# Mutating an antibody against a reductase C-terminal domain-containing protein

The target is a reductase C-terminal domain-containing protein from a Gammaproteobacteria bacterium.

Target sequence (residues cited without a prefix): MPWFWSDQFDLKLVIVGVSHGYDTVILRGAPASRSFSACYLRGGELIAIDTVNAPKDQMAARKLIAAHVRPSPDKLADPAIPLKDTF

Starting antibody Fv (heavy chain H: and light chain L:, each numbered sequentially): VH: EVQLVESGGGLIQPGGSLRLSCSASEFPISRYFMTWVRQAPGKGLEWVSIIFVYLFTLYADSVKGRFSISRDDSRNTLYLQMNSLRAEDTAVYYCARALETVYGDGYLYDVVIWGQGTMVTVSS VL: QSALTQPPSASGSPGQSVTISCTGTRSDIGGFDLVSWYQQHPGKAPKLIISEVSKRPSGVPARFSGSKSGNRASLTVSGLQTEDEADYYCSSPNVDSYLGVFGTGTKVTVL

All structures and binding outcomes here are computed, not measured.

## H:F56W and H:T57N

H:Phe56 rests against the target's Leu11, Phe36 and Val52; H:Thr57 has no stable partner. Does this variant bind better than the incumbent, which is the starting design?

Prediction: No, binding declines sharply, and no reliable pose emerges. Tryptophan may be too bulky for this hydrophobic patch.

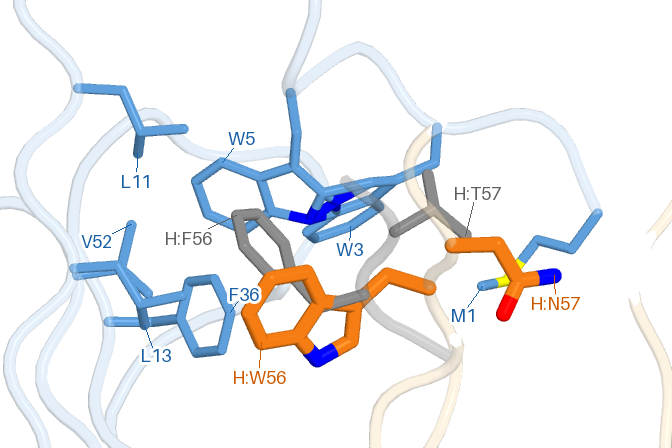
H:F56W and H:T57N near Leu11, Phe36 and Val52, with old side chains gray, new ones orange and target residues blue. Throughout, dashed lines are the polar contacts of just the one model drawn; only those that persist from model to model count as bonds in the text.

## H:L58Q and H:L99Y

H:Leu58 touches Gln8, and H:Leu99 touches His20. Would these mutations mature affinity?

Prediction: No, they erode it severely, leaving the pose uncertain. Added polarity at H:58 or bulk at H:99 could disturb packing.

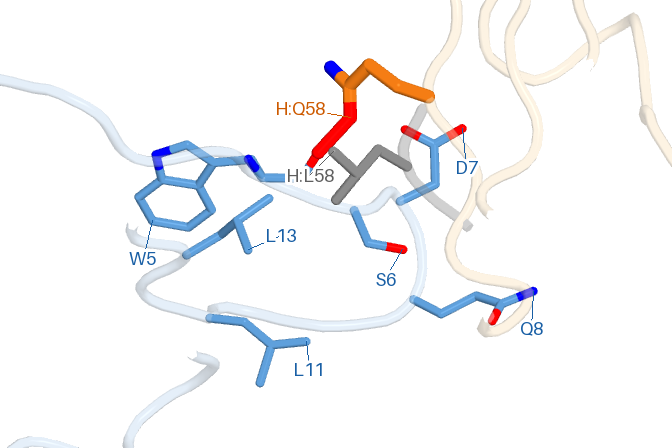
H:L58Q near Gln8, Leu11 and Leu13.

## H:R31M, H:Y54L and H:L58Y

H:Arg31 contacts Tyr22, and H:Leu58 contacts Gln8. H:Tyr54 nestles against Leu27, Phe36 and Ala38 while hydrogen-bonding to Asp50. What is the net effect on binding?

Prediction: A large loss, with no dependable pose. Leucine lacks tyrosine's ring and hydroxyl, which probably contributes.

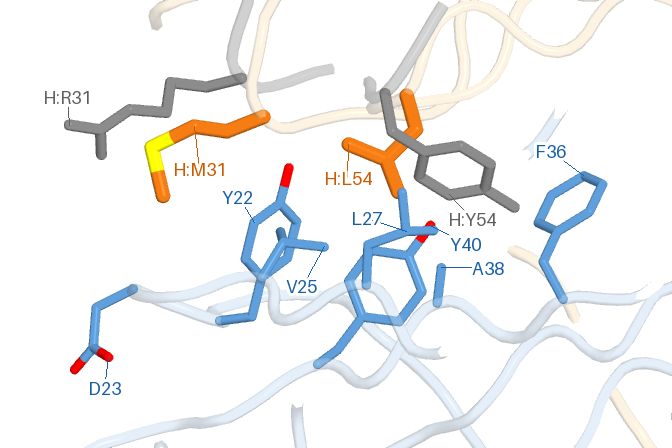
H:Y54L and H:R31M near Tyr22, Leu27 and Phe36.

## H:Y54R, H:V102R and H:Y109V

H:Tyr54 bonds to Asp50, while H:Val102 grazes Val18 and H:Tyr109 grazes Ile15. Does binding improve?

Prediction: No, it falls steeply, and the new contacts are uncertain. Although arginine could pair with Asp50, the surrounding nonpolar residues may accommodate its charge poorly.

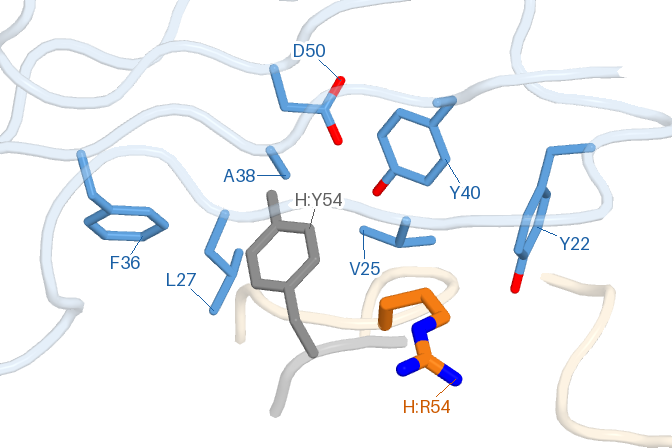
H:Y54R near Leu27, Phe36 and Asp50.

## H:Y54P, H:Y103H and H:G106L

H:Tyr54 lies against Leu27 and Phe36; H:Tyr103 and H:Gly106 make no lasting contact. Is this an affinity-maturing change?

Prediction: No, affinity erodes badly, without a clear pose. Proline may both vacate the aromatic site and distort CDR-H2.

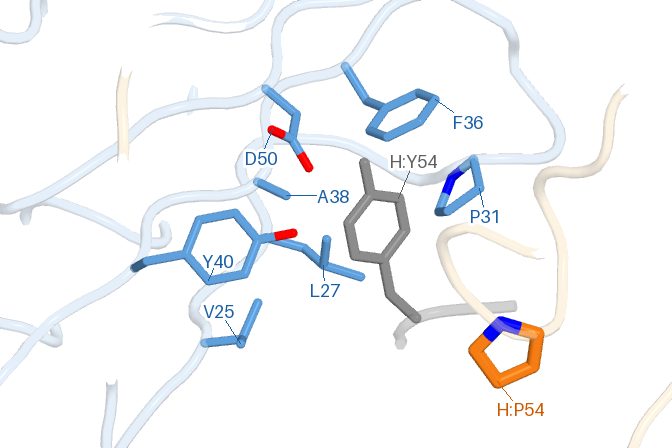
H:Y54P overlaid on the incumbent's pose, near Leu27, Phe36 and Asp50.

## H:R31F, H:Y54N and H:L58F

The original residues meet Tyr22, the patch around Asp50, and Gln8, respectively. How does binding change overall?

Prediction: A heavy net loss, with placement unresolved. Asparagine can hydrogen-bond but is probably too short to replace H:Tyr54.

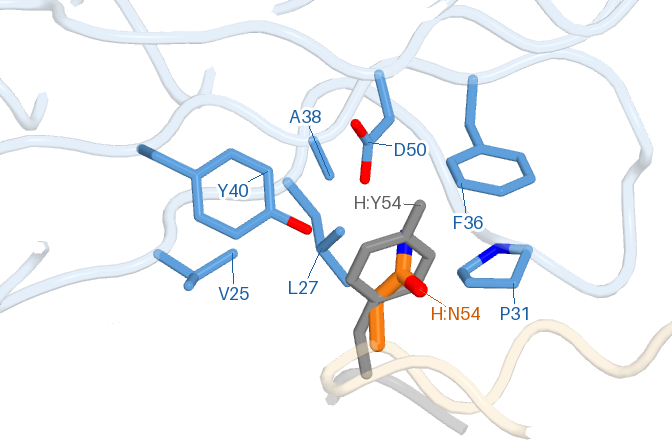
H:Y54N overlaid on the incumbent's pose, near Ala38 and Asp50.

## H:R31P, H:G104S and H:D105R

The H:Arg31 backbone hydrogen-bonds to Tyr22. H:Gly104 brushes Arg62, with which H:Asp105 forms a salt bridge. Is binding stronger than the incumbent's?

Prediction: No, it is far weaker, and no trustworthy pose appears. Proline may disrupt the backbone bond, and the charge reversal could repel Arg62.

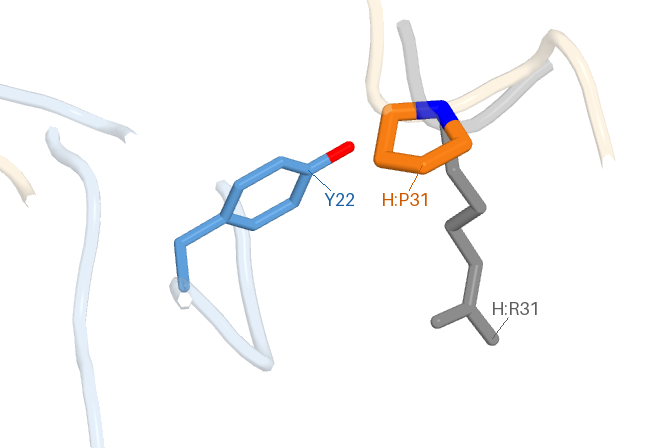
H:R31P overlaid on the incumbent's pose, beside Tyr22.

## H:Y54M and H:F56L

Both original rings press on Phe36 and nearby hydrophobic residues. Do these replacements mature affinity?

Prediction: No, they greatly erode it, and the pose is unclear. Both remain hydrophobic, suggesting that ring shape or the bond to Asp50 also matters.

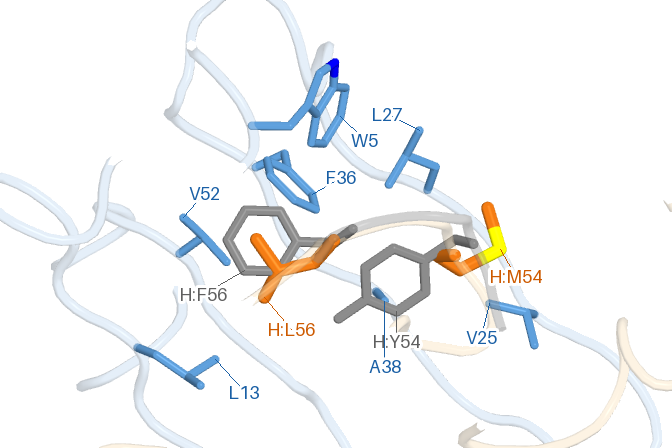
H:Y54M and H:F56L near Leu27, Phe36 and Val52.

## H:Y54R and L:Y98F

H:Tyr54 reaches Asp50, while L:Tyr98 leans on Leu11 and Leu13. What is the net result?

Prediction: A large loss in binding, without a reliable pose. Arginine at H:54 is again suspect, though removing the light-chain hydroxyl could contribute.

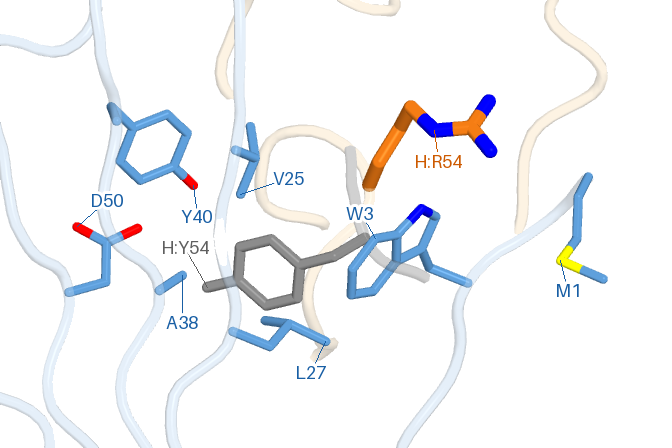
H:Y54R near Leu27, Tyr40 and Asp50.

## H:R31L, H:Y54F and H:Y59N

H:Arg31 and H:Tyr59 make backbone hydrogen bonds to Tyr22 and Gln8, respectively; H:Tyr54 bonds to Asp50. Does this variant improve binding?

Prediction: No, binding drops sharply, and contacts cannot be assigned. Phenylalanine keeps the ring, so the missing hydroxyl may matter, but the accompanying mutations cloud that inference.

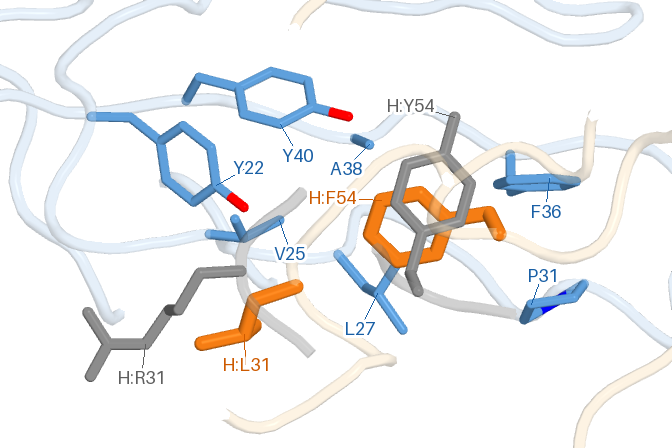
H:Y54F and H:R31L near Tyr22, Leu27 and Phe36.

## H:R31Q and H:F56Y

H:Arg31 lies against Tyr22, and H:Phe56 against Leu11, Phe36 and Val52. Would this pair count as affinity maturation?

Prediction: No, affinity suffers greatly, and the pose is unsettled. A hydroxyl may be costly to bury in the nonpolar site around H:56.

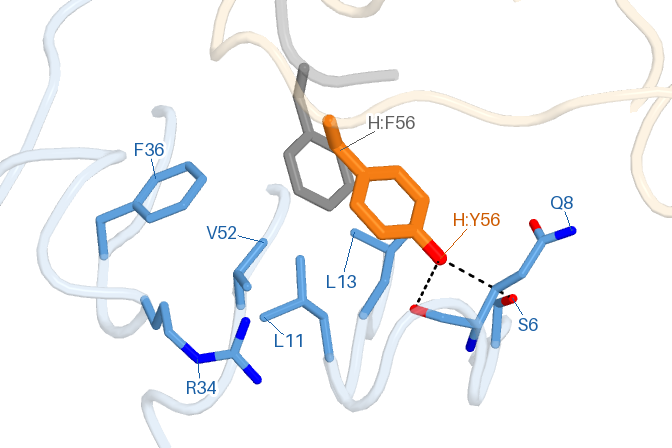
H:F56Y near Leu11, Phe36 and Val52.

## H:L58Y and H:Y107F

H:Leu58 contacts Gln8, and H:Tyr107 skims Leu13. What happens to binding on balance?

Prediction: A large net loss, with no convincing pose. These modest contacts do not explain so great an effect.

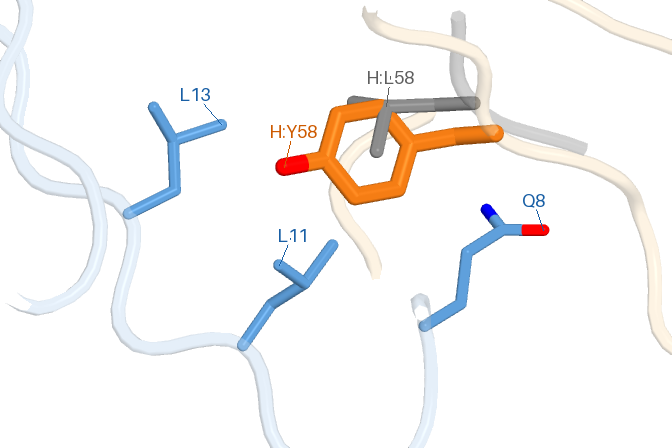
H:L58Y overlaid on the incumbent's pose, near Gln8, Leu11 and Leu13.

## H:L55G and H:V102G

H:Leu55 has no regular target partner, and H:Val102 only grazes Val18. Does binding improve over the incumbent?

Prediction: Yes, it improves, and this variant becomes the incumbent. H:Gly55 makes no stable contact and H:Gly102 just brushes Gly17, so contacts offer little explanation. Glycine at H:55 might help the flanking aromatic residues settle.

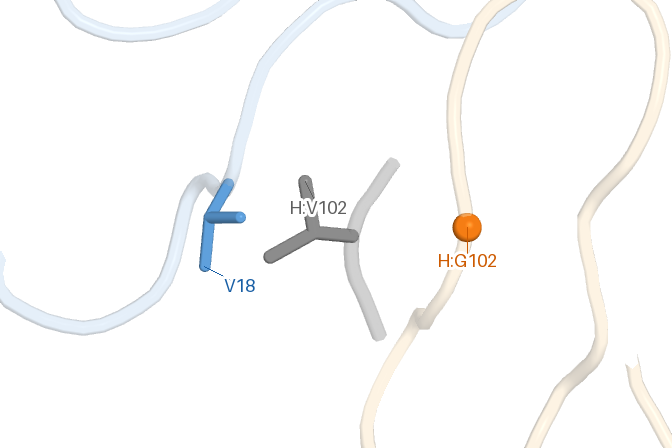
H:V102G beside Val18.

## H:Y54F, H:E100K and H:Y103D

H:Tyr54 bonds to Asp50. H:Glu100 touches Ile15 and sits near the like-charged Asp50, while H:Tyr103 skims Ile15 and Gly17. Does this combination mature affinity?

Prediction: No, it erodes affinity severely, leaving no dependable pose. Lysine should relieve the repulsion, but losing the H:Tyr54 hydroxyl or adding an acid at H:103 may outweigh that.

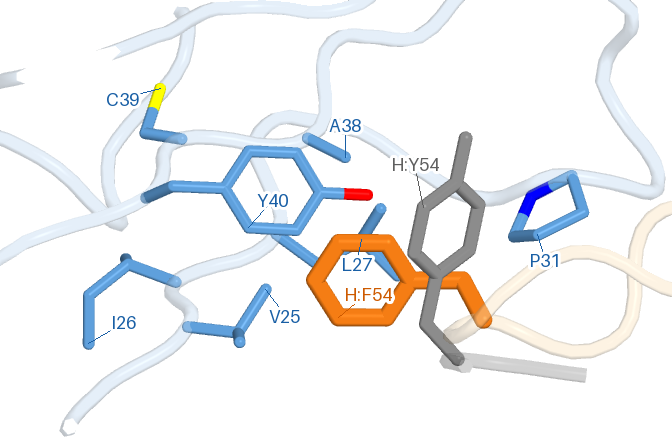
H:Y54F near Val25, Leu27 and Tyr40.

## H:E100R, H:T101R and L:P93A

H:Glu100 rests on Ile15 close to Asp50; H:Thr101 and L:Pro93 lack stable contacts. What is the net effect on binding?

Prediction: A large gain, and all three mutations carry forward. H:Arg100 keeps the Ile15 contact and forms a salt bridge with Asp50, while H:Arg101 and L:Ala93 remain unengaged. H:Phe52 now meets Leu13, and H:Tyr54 reaches Val25. Turning repulsion into attraction is the likeliest reason, although no variant isolates it.

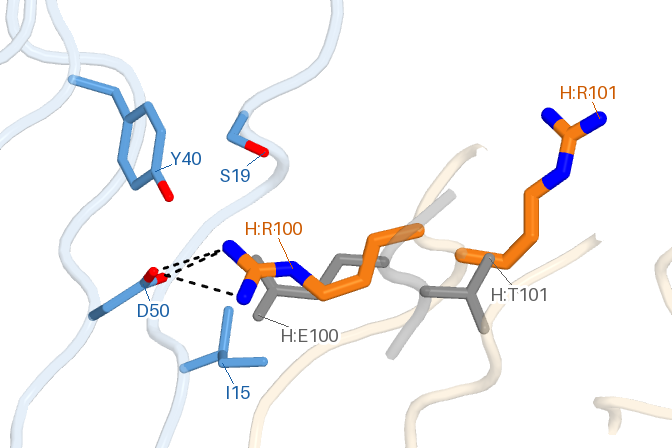
H:E100R and H:T101R near Ile15, Ser19 and Asp50.

## H:G102V, H:Y103K and L:N94T

H:Gly102 brushes Gly17, H:Tyr103 now lies against Ile15, and L:Asn94 has no consistent partner. Does this variant bind better?

Prediction: Yes, binding improves, making it the incumbent. The restored H:Val102 sits against Gly17; H:Lys103 and L:Thr94 make no lasting contact. H:Tyr54 gains Pro31, and H:Asp105 regains its bridge to Arg62. Meanwhile, H:Gly104 loses a backbone bond with Ile15, and H:Tyr107 loses its packing against Leu13. CDR-H3 may sit better overall, but since improved variants carry either glycine or valine at H:102, valine alone cannot take the credit.

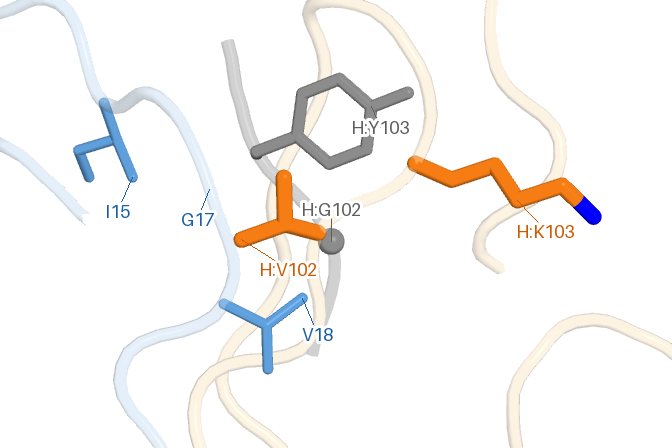
H:G102V and H:Y103K near Ile15, Gly17 and Val18.

## H:R31L, H:L58V and L:G31Y

Besides its own backbone bond, H:Arg31 leans on Tyr22 and hydrogen-bonds to the backbones of Tyr22 and Asp23. H:Leu58 grazes Leu11 and Leu13; L:Gly31 has no stable contact. Would these mutations mature affinity?

Prediction: No, they erode it. H:Leu31 keeps only the backbone bond to Tyr22, and neither H:Val58 nor L:Tyr31 engages steadily. Losing arginine's side-chain interactions is a plausible cause.

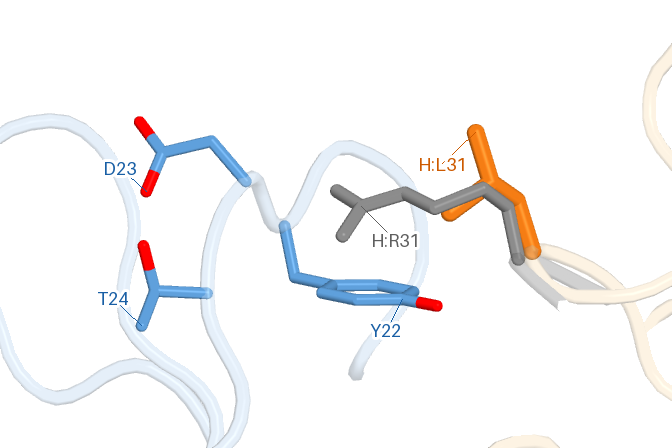
H:R31L near Tyr22, Asp23 and Thr24.

## H:F52R, H:F56L and H:R100P

H:Phe52 touches Leu13, H:Phe56 covers Leu11, Phe36 and Val52, and H:Arg100 contacts Ile15 and pairs with Asp50. What is the overall effect on binding?

Prediction: A large net loss, and the pose shifts. H:Arg52 takes over Ile15 and Asp50, H:Leu56 meets Leu13, and H:Pro100 merely skims Val18 and Ser19. Despite new contacts with Tyr40, Leu13 and Gln8 elsewhere, H:Tyr54 loses Leu27 and Pro31, and H:Arg31 loses Asp23. A relocated salt bridge apparently cannot compensate for the disrupted packing.

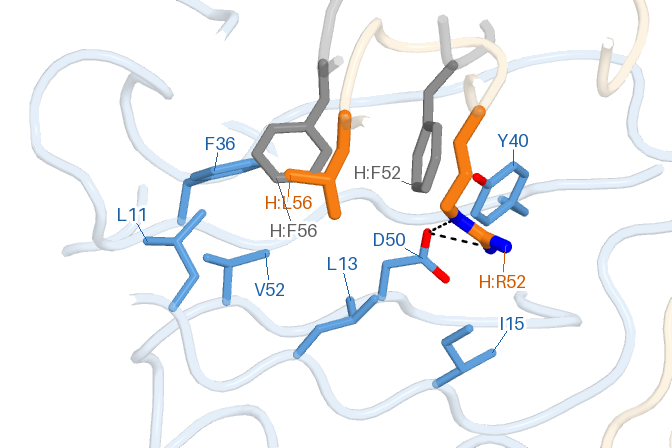
H:F56L and H:F52R near Leu13, Ile15, Phe36 and Asp50.

## The final design and what this target favors

The best design is the incumbent established by H:G102V, H:Y103K and L:N94T, and it is predicted to bind far better than the start. With H:102 back to valine, its net mutations are H:L55G, H:E100R, H:T101R, H:Y103K, L:P93A and L:N94T.

Final sequence: VH: EVQLVESGGGLIQPGGSLRLSCSASEFPISRYFMTWVRQAPGKGLEWVSIIFVYGFTLYADSVKGRFSISRDDSRNTLYLQMNSLRAEDTAVYYCARALRRVKGDGYLYDVVIWGQGTMVTVSS VL: QSALTQPPSASGSPGQSVTISCTGTRSDIGGFDLVSWYQQHPGKAPKLIISEVSKRPSGVPARFSGSKSGNRASLTVSGLQTEDEADYYCSSATVDSYLGVFGTGTKVTVL

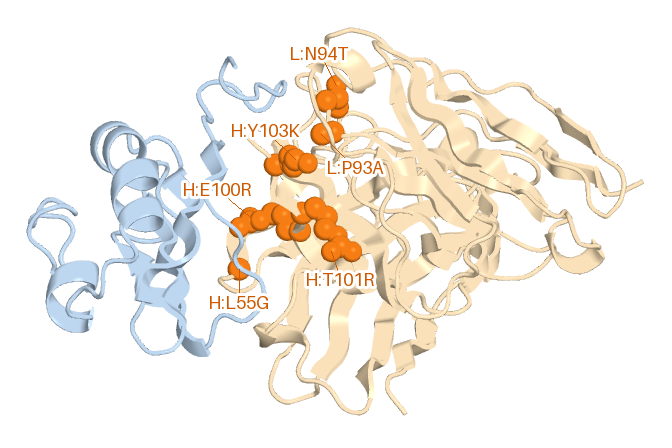
The final complex, with the target pale blue, the binder pale orange and side chains that differ from the start as orange spheres.

The predictions favor aromatic residues over the target's hydrophobic strands. H:Tyr54 covers Leu27, Pro31, Phe36 and Ala38 while bonding to Asp50, and H:Phe56 covers Leu11, Phe36 and Val52. H:Phe52, H:Tyr107 and L:Tyr98 extend this packing across Leu11, Leu13 and Ile15, supported by H:Val53 on Tyr22 and Tyr40 and by H:Leu99 on His20.

They also favor matched polar partners: H:Arg100 with Asp50, H:Asp105 with Arg62, H:Lys64 with Asp7, and H:Arg31 with the Tyr22 and Asp23 backbone.

Because mutations always come in groups, individual effects remain inferences. Even so, the predictions argue against replacing H:Tyr54, H:Phe56, H:Arg31 or H:Leu58, and against placing like charges beside Asp50 or Arg62.